User: I have a 77-residue minibinder and its target, a PaaI family thioesterase from Desulfogranum. How does the starting design sit?

Target: MKVRNSNYMQDVETVFREATFIRELGIKLVTVEPGRCLAEVEVIPAHLQHLHRVHGGVISSLAGHAALGAAISVAAEGDVLVAPEFTFQMFRGVDSGLLQTKAQVIKGGALLIFTEAEVFYNDAAGEHLIAKGNFTFTRAR

Starting binder: SEEADKKARELKKSALANLGKEDAKVAKTILRFLQQNIDVSDKLFEELGEIFMAALKNIAKKTGEPLEDVINRVFGQ

Computed backbone of the complex, before any changes:
């Protein structure tokens, strides 16, 4: 994957640290590489919707912010990206534990970046796919 | 793929002819094409992306709107 910004790791760390909503949810960066970003969140009671499952908004925020990290990793230095469109599918509900997301750039250029992110729940039996989203990023500035 | 690239070159010609005149249609058409034809060459992906952005900037200039608002509106149609 082409690297246009040698400081992409610091920029990705900054958007995880300074996005107050992401911080309030407890979403944390695990790692970022050119075109890939891993993030995670530990489920807490504040994440639960009225039927005691993790709210879809939490899961999509985890996936979307990791997708932003992946997009930044291949964007030009100083670019401000927006994600005006995404699609998201929920495959199963969860109510506790650690959620992890793997985001990947599937096609990227200087002005448009298409990404996907998969969200996983892990237990003693292994890793389970619980959701998948596609996020489109474009340069706003 | 060669088929996707052929379609991309045809779209590029049409989009350039309509740039400045039908900017919203140009931007929307390019966006949907690229979303459906991920296998176009990197060169054509970049070239169509440039026309997409030029169309968005034309709209922003004409309407006085911030580019981000134009982007949201085009994606939302």
């Amino acid at each position: 994957m082409k690297v246009r910004n040698s400081n992409y790791m610091q920029d990705v760390e900054t958007v995880f640290r300074e996005a107050t909503f992401i911080r309030e949810l407890g979403i944390k960066l695990v790692t970022v590489e050119p075109g890939r970003c891993l993030a995670e969140v530990e489920v807490i009671p504040a994440h639960l919707q009225h039927l005691h499952r993790v709210h879809g908004g939490v899961i999509s925020s985890l996936a979307g912010h990791a997708a932003l990290g992946a997009a930044i990793s291949v964007a030009a230095e100083g670019d401000v990206l927006v994600a005006p469109e995404f699609t998201f599918q929920m495959f199963r509900g969860v109510d506790s534990g650690l959620l992890q997301t793997k985001a990947q750039v599937i096609k990227g250029g200087a002005l448009l970046i298409f990404t996907e992110a998969e969200v996983f729940y892990n237990d003693a039996a292994g890793e389970h796919l619980i959701a998948k989203g596609n996020f489109t990023f474009t340069r706003a500035r | 793929s060669e088929e996707a690239d052929k379609k991309a070159r045809e779209l590029k010609k049409s989009a350039l002819a309509n740039l400045g005149k039908e900017d919203a249609k140009v931007a929307k058409t390019i966006l949907r094409f690229l979303q459906q034809n991920i296998d176009v060459s990197d060169k054509l992906f970049e070239e169509l992306g440039e026309i997409f952005m030029a169309a968005l900037k034309n709209i922003a200039k004409k309407t006085g709107e911030p580019l981000e608002d134009v982007i949201n509106r085009v994606f939302g149609q």

Expert: Three binder helices and a loop cover a patch of target strands and loops. Helix 2 puts Leu34 against the target's Phe114, while Arg32 and Gln35 engage Glu85. The backbone of loop residue Val40 hydrogen-bonds to target Lys107, which also forms a salt bridge with Asp42. Helix 3, including Phe45, follows the target from Lys107 to Leu112. Helix 4 lays Ile71 and Phe75 around target Pro84.

Every structure and effect on binding here comes from computation, not experiment. Each step changes binder residues in the incumbent, the best design so far.

User: What happens with asparagine in place of Asp42 and tyrosine in place of Phe75?

Expert: Predicted affinity is essentially unchanged, so the starting design stays. The salt bridge to target Lys107 becomes a neutral hydrogen bond. Tyr75 adds a hydrogen bond to target Thr138, while Ile71 loses contact with Pro84. Gains and losses may cancel.

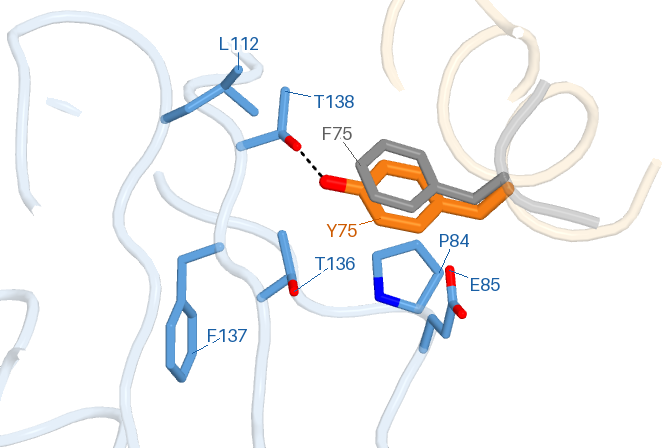
Tyrosine in place of Phe75 near Pro84 and Thr138, with the old side chain gray, the new one orange and target residues blue. In every panel, a dashed line is a polar contact in that particular model; the text follows the consensus of the predictions, so the two can differ.

User: And tyrosine in place of Leu31, Val40 and Glu46, with glutamine in place of Asp42?

Expert: This is predicted to bind far worse and is dropped. No reliable pose emerges, so the new contacts are unknown. Three bulky rings might crowd the site, and the charge pairing with target Lys107 is removed, but no single cause can be identified.

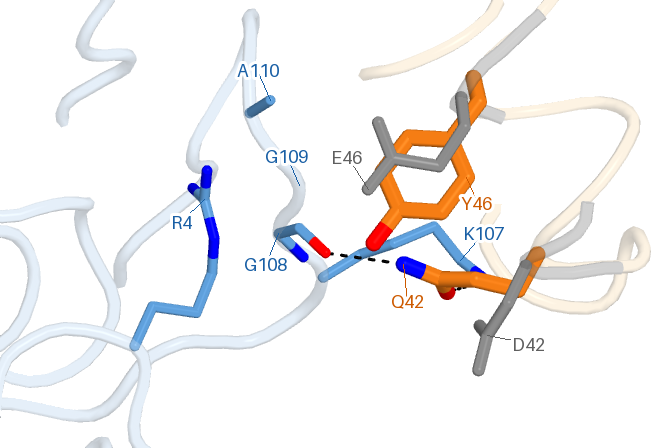
Tyrosine in place of Glu46 and glutamine in place of Asp42, with target Lys107, Gly109 and Ala110.

User: What about leucine in place of Glu46 and tyrosine in place of Phe75?

Expert: Predicted binding holds level, and the incumbent remains. Leucine cannot make Glu46's hydrogen bond to the backbone of target Ala110, and only grazes that loop. Tyr75 again bonds to target Thr138, perhaps compensating.

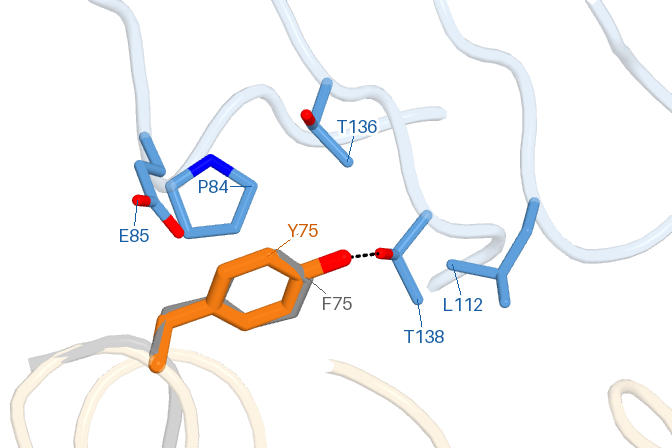
Tyrosine in place of Phe75, with target Pro84, Glu85, Thr136 and Thr138.

User: Suppose we put isoleucine in place of Leu34, methionine in place of Phe45, leucine in place of Glu46 and alanine in place of Glu68?

Expert: Predicted affinity decreases sharply, and the changes are discarded. The binder's placement becomes too uncertain to read. Losing the Phe45 ring, which lies along the target's Lys107–Gly109 stretch and against Leu112 and Phe114, is a plausible cause, though it is not isolated.

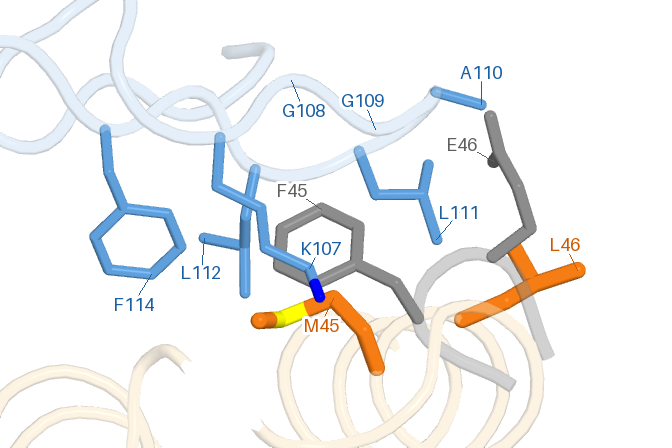
Methionine in place of Phe45 and leucine in place of Glu46, with target Lys107 to Leu112 and Phe114.

User: How about alanine in place of Gly49 and isoleucine in place of Asn72?

Expert: The pair is predicted to strengthen binding, and this becomes the incumbent. Glycine hardly reaches target Leu111, whereas alanine's methyl group rests on it; alanine also generally stabilizes helices. Ile72, like the asparagine, only brushes target Pro84. Leu31 gains contact with target Leu112, while Phe52 loses it and Phe45 leaves Gly109. The contacts suggest a role for Ala49 without separating the two changes.

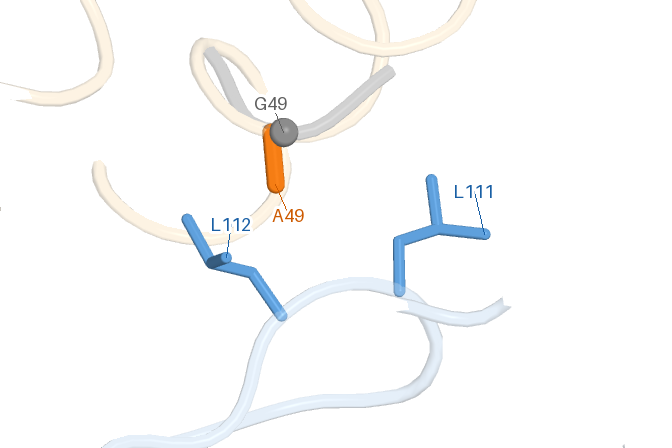
Alanine in place of Gly49, with target Leu111 and Leu112.

User: What does methionine in place of both Leu34 and Glu50 do?

Expert: It is predicted to weaken binding, so neither is kept. Met34 reaches target Leu112 as well as Phe114, and Met50 still meets Leu111. However, the binder's Leu31 and Met53 lose their contacts with those leucines, and Arg32 loses its salt bridge to Glu85. The methionines may be displacing their neighbors.

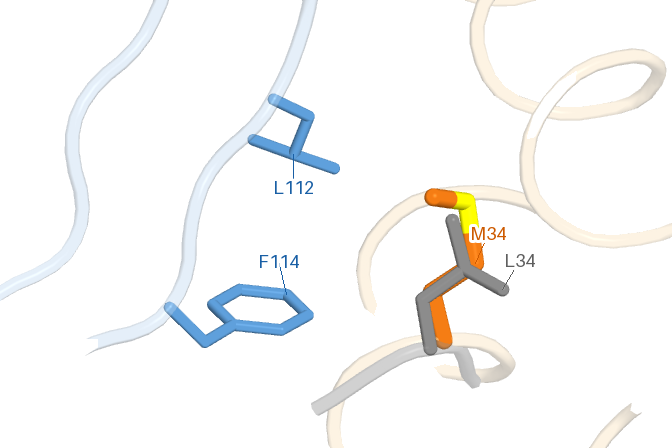
Methionine in place of Leu34, with target Leu112 and Phe114.

User: And glutamate in place of Asp42 and Phe75, isoleucine in place of Leu67 and arginine in place of Glu68?

Expert: Predicted affinity decreases steeply, leaving the incumbent in place. There is no trustworthy complex to inspect. One possible problem is Glu75, which would put a negative charge where a ring covered target Pro84, close to the like-charged Glu85.

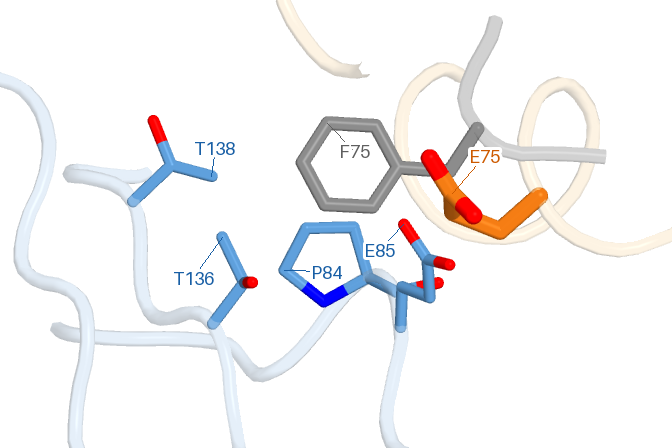
Glutamate in place of Phe75, with target Pro84, Glu85, Thr136 and Thr138.

User: What about lysine in place of Gln35, proline in place of Ile38, phenylalanine in place of Ile72 and methionine in place of Phe75?

Expert: Predicted affinity increases, and all four enter the incumbent. Lys35 trades glutamine's hydrogen bonds for a salt bridge with target Glu85, as Arg32 loses its own. Phe72 covers target Val82 and Pro84, a nonpolar patch that isoleucine scarcely reached. Met75 keeps Pro84 and exchanges Glu85 and Thr136 for Thr138, while Pro38 has less contact with Lys107 than isoleucine did. Phe52 replaces Leu31 against target Leu112. The new ring and charge pair are plausible contributors, though neither is tested alone.

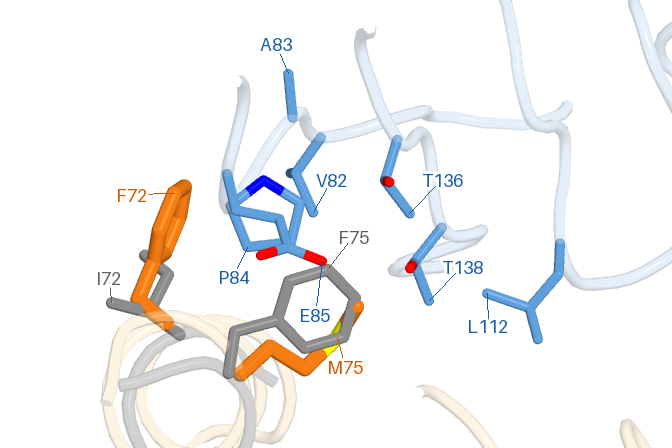
Methionine in place of Phe75 and phenylalanine in place of Ile72, with target Val82, Pro84 and Thr138.

User: What follows from glutamate in place of Lys43 and aspartate in place of Glu46?

Expert: There is no appreciable predicted effect, and neither is adopted. Position 43 has no lasting target contact with either charge. The shorter Asp46 stops packing against target Gly109 but keeps the hydrogen bond to Ala110's backbone.

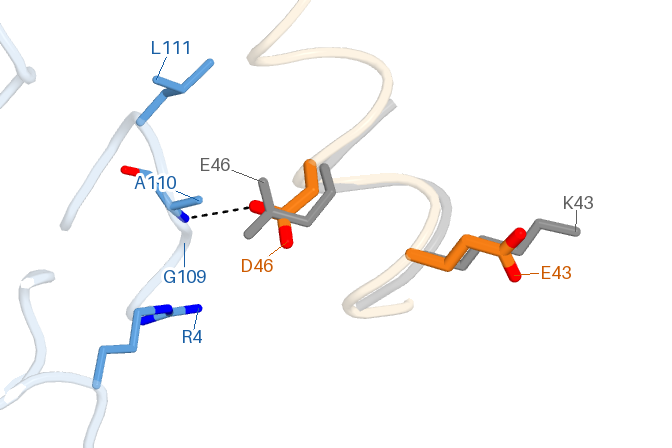
Aspartate in place of Glu46 and glutamate in place of Lys43, with target Gly109 and Ala110.

User: And aspartate in place of Glu46 with lysine in place of Glu50?

Expert: Predicted affinity is about the same, so the incumbent stands. This time Asp46 loses the Ala110 bond, suggesting that it is dispensable. Lys50 lies against target Leu111 as glutamate did, so charge seems to matter little there.

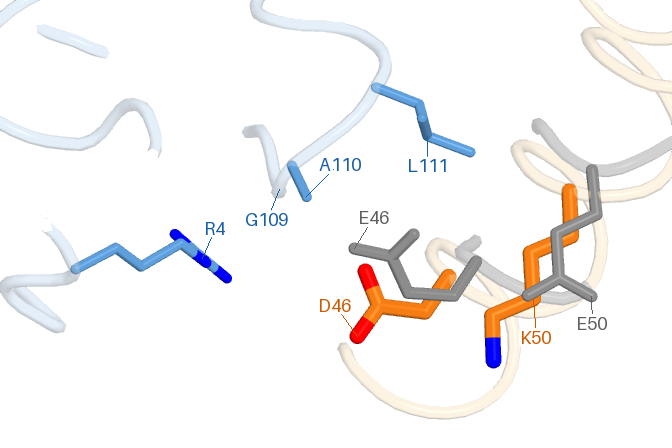
Aspartate in place of Glu46 and lysine in place of Glu50, with target Gly109, Ala110 and Leu111.

User: How does serine in place of Val40 fare with aspartate in place of Glu50?

Expert: That design is predicted to bind worse and is set aside. Ser40 preserves the hydrogen bond to target Lys107, which uses the binder's backbone. Asp50 largely loses contact with target Leu111. Aspartate's poor helix-forming tendency or the loss of valine's bulk could also contribute.

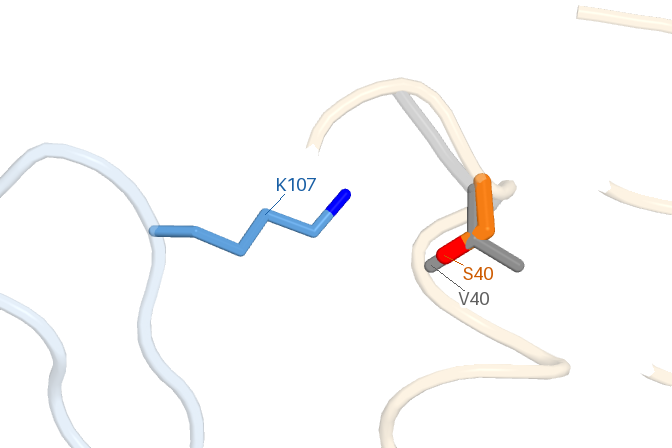
Serine in place of Val40, with target Lys107.

User: What if we put glycine in place of Ala49 and phenylalanine in place of Met75?

Expert: Predicted affinity decreases, so Ala49 and Met75 stay. Without the methyl group, position 49 hardly meets target Leu111, and Leu31 also comes off Phe114. Phe75 recovers its original contacts with target Pro84, Glu85 and Thr136. The result fits a useful role for alanine.

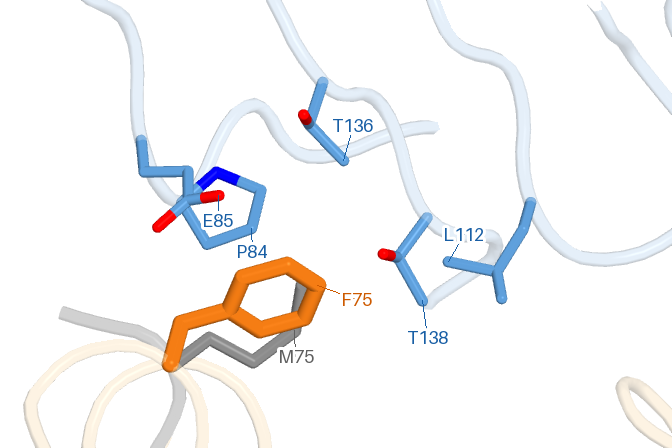
Phenylalanine in place of Met75, with target Pro84, Glu85 and Thr136.

User: And aspartate in place of Glu22 with lysine in place of Glu50?

Expert: Predicted binding hardly moves, and the incumbent is retained. Loop position 22 makes no consistent target contact either way. Lys50 now only skims target Leu111, so losing that contact probably cannot by itself explain the result with Asp50.

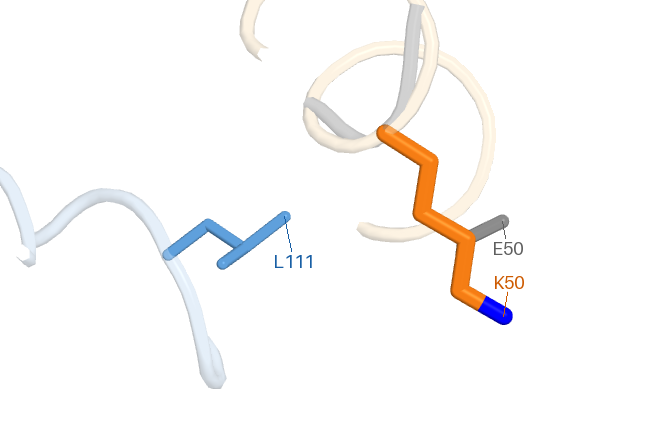
Lysine in place of Glu50, with target Leu111.

User: What about alanine in place of Phe52 and phenylalanine in place of Met75?

Expert: This is predicted to bind better and becomes the incumbent. Ala52 gives up the ring's contact with target Leu112, but Ala49 now touches that leucine. Phe75 meets target Pro84 and Thr138, as methionine did. Removing bulk may let helix 3 settle closer. Since Phe75 also appeared with Gly49, the glycine looks the likelier cause of that earlier decrease.

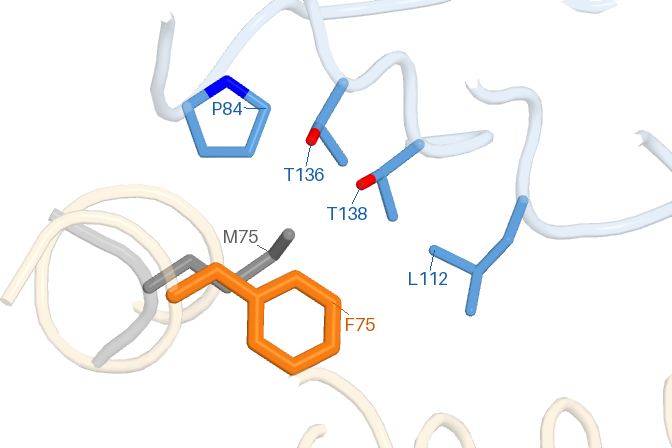
Phenylalanine in place of Met75, with target Pro84, Leu112 and Thr138.

User: Suppose we put tryptophan in place of Leu31, arginine in place of Val40, proline in place of Leu67 and tyrosine in place of Phe72?

Expert: Predicted affinity decreases greatly, and none is carried forward. The binder shifts on the target. Trp31 meets Pro84 and Leu112 instead of Phe114, and Arg40's backbone bonds to Ala110 instead of Lys107. Leu34 leaves Phe114, and Asp42 and Phe45 both lose Lys107, although Tyr72 keeps Val82 and Pro84. Tryptophan's bulk, a positive charge near Lys107 or proline within helix 4 could each be responsible.

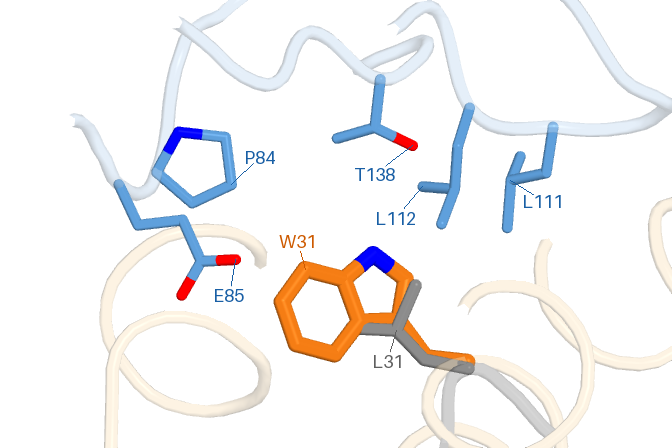
Tryptophan in place of Leu31, with the old binder laid onto the new pose, near target Pro84 and Leu112.

User: And phenylalanine in place of Leu34 with tyrosine in place of Phe75?

Expert: These are predicted to weaken binding and are not kept. Phe34 spreads onto target Leu112, as methionine did, while Ala49 loses it. Tyr75 touches only Pro84, without its earlier bond to Thr138. Met53 regains target Leu111, but the binder's Lys57 approaches the similarly charged Arg139. Tyrosine appeared in two neutral steps, so crowding at position 34 is a reasonable suspicion.

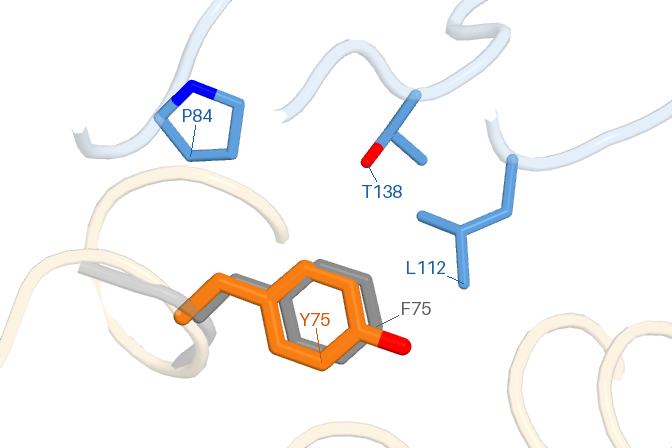
Tyrosine in place of Phe75, with target Pro84, Leu112 and Thr138.

User: What about glutamine in place of Met53 and aspartate in place of Glu68?

Expert: The design is predicted to bind worse, so the incumbent holds. Gln53 improves on methionine's glancing contacts, resting on target Leu111 and hydrogen-bonding to Arg139. The shorter Asp68 loses target Val82, which may outweigh that gain.

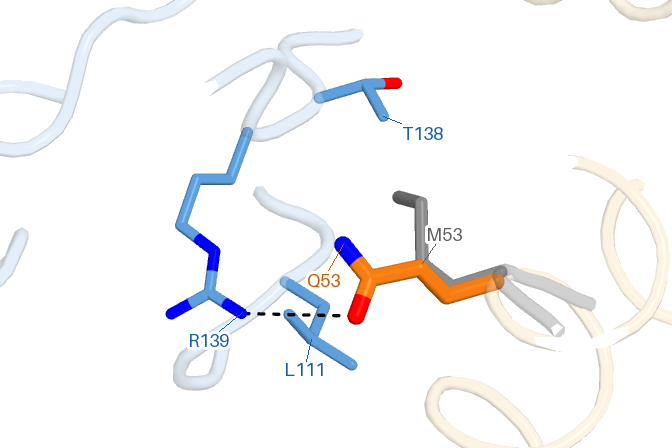
Glutamine in place of Met53, with target Leu111, Thr138 and Arg139.

User: Which design is best overall?

Expert: The incumbent carrying Lys35, Pro38, Ala49, Ala52 and Phe72, with the original Phe75 restored. It is predicted to bind far better than the start, with a confidently modelled interface.

Final binder: SEEADKKARELKKSALANLGKEDAKVAKTILRFLKQNPDVSDKLFEELAEIAMAALKNIAKKTGEPLEDVIFRVFGQ

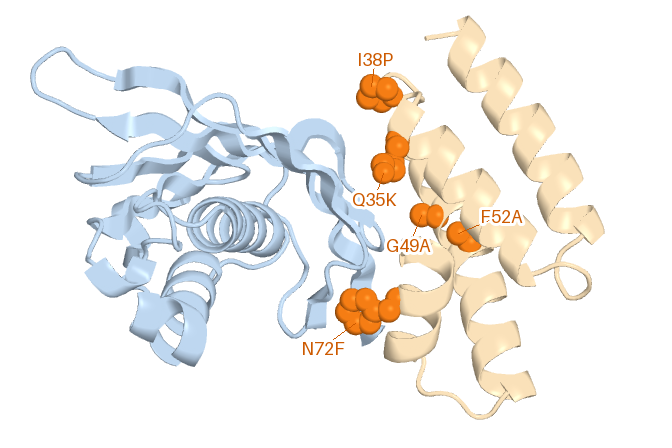
The whole final complex, with the target pale blue, the binder pale orange and side chains that differ from the start as orange spheres.

User: So what does this target want from a binder?

Expert: The predictions favor nonpolar coverage with charge pairs at the edges, though changes always came in groups, so individual preferences are inferences. Binder Leu31, Leu34 and Phe45 cover target Phe114. Ile71, Phe72 and Phe75 surround target Pro84, with Glu68 helping to cover Val82. Small alanines at 49 and 52 appear to let helix 3 fit against target Leu111 and Leu112. Lys35 pairs with target Glu85, while Asp42 and the Val40 backbone hold Lys107.

Binder positions 22, 43 and 46 look tolerant of the changes seen, and 50 accepts lysine. The predictions argue against glycine at 49, bulkier residues at 31, 34 or 40, giving up the ring at 45, shortening 50 or 68 to aspartate, and placing an acid at 75.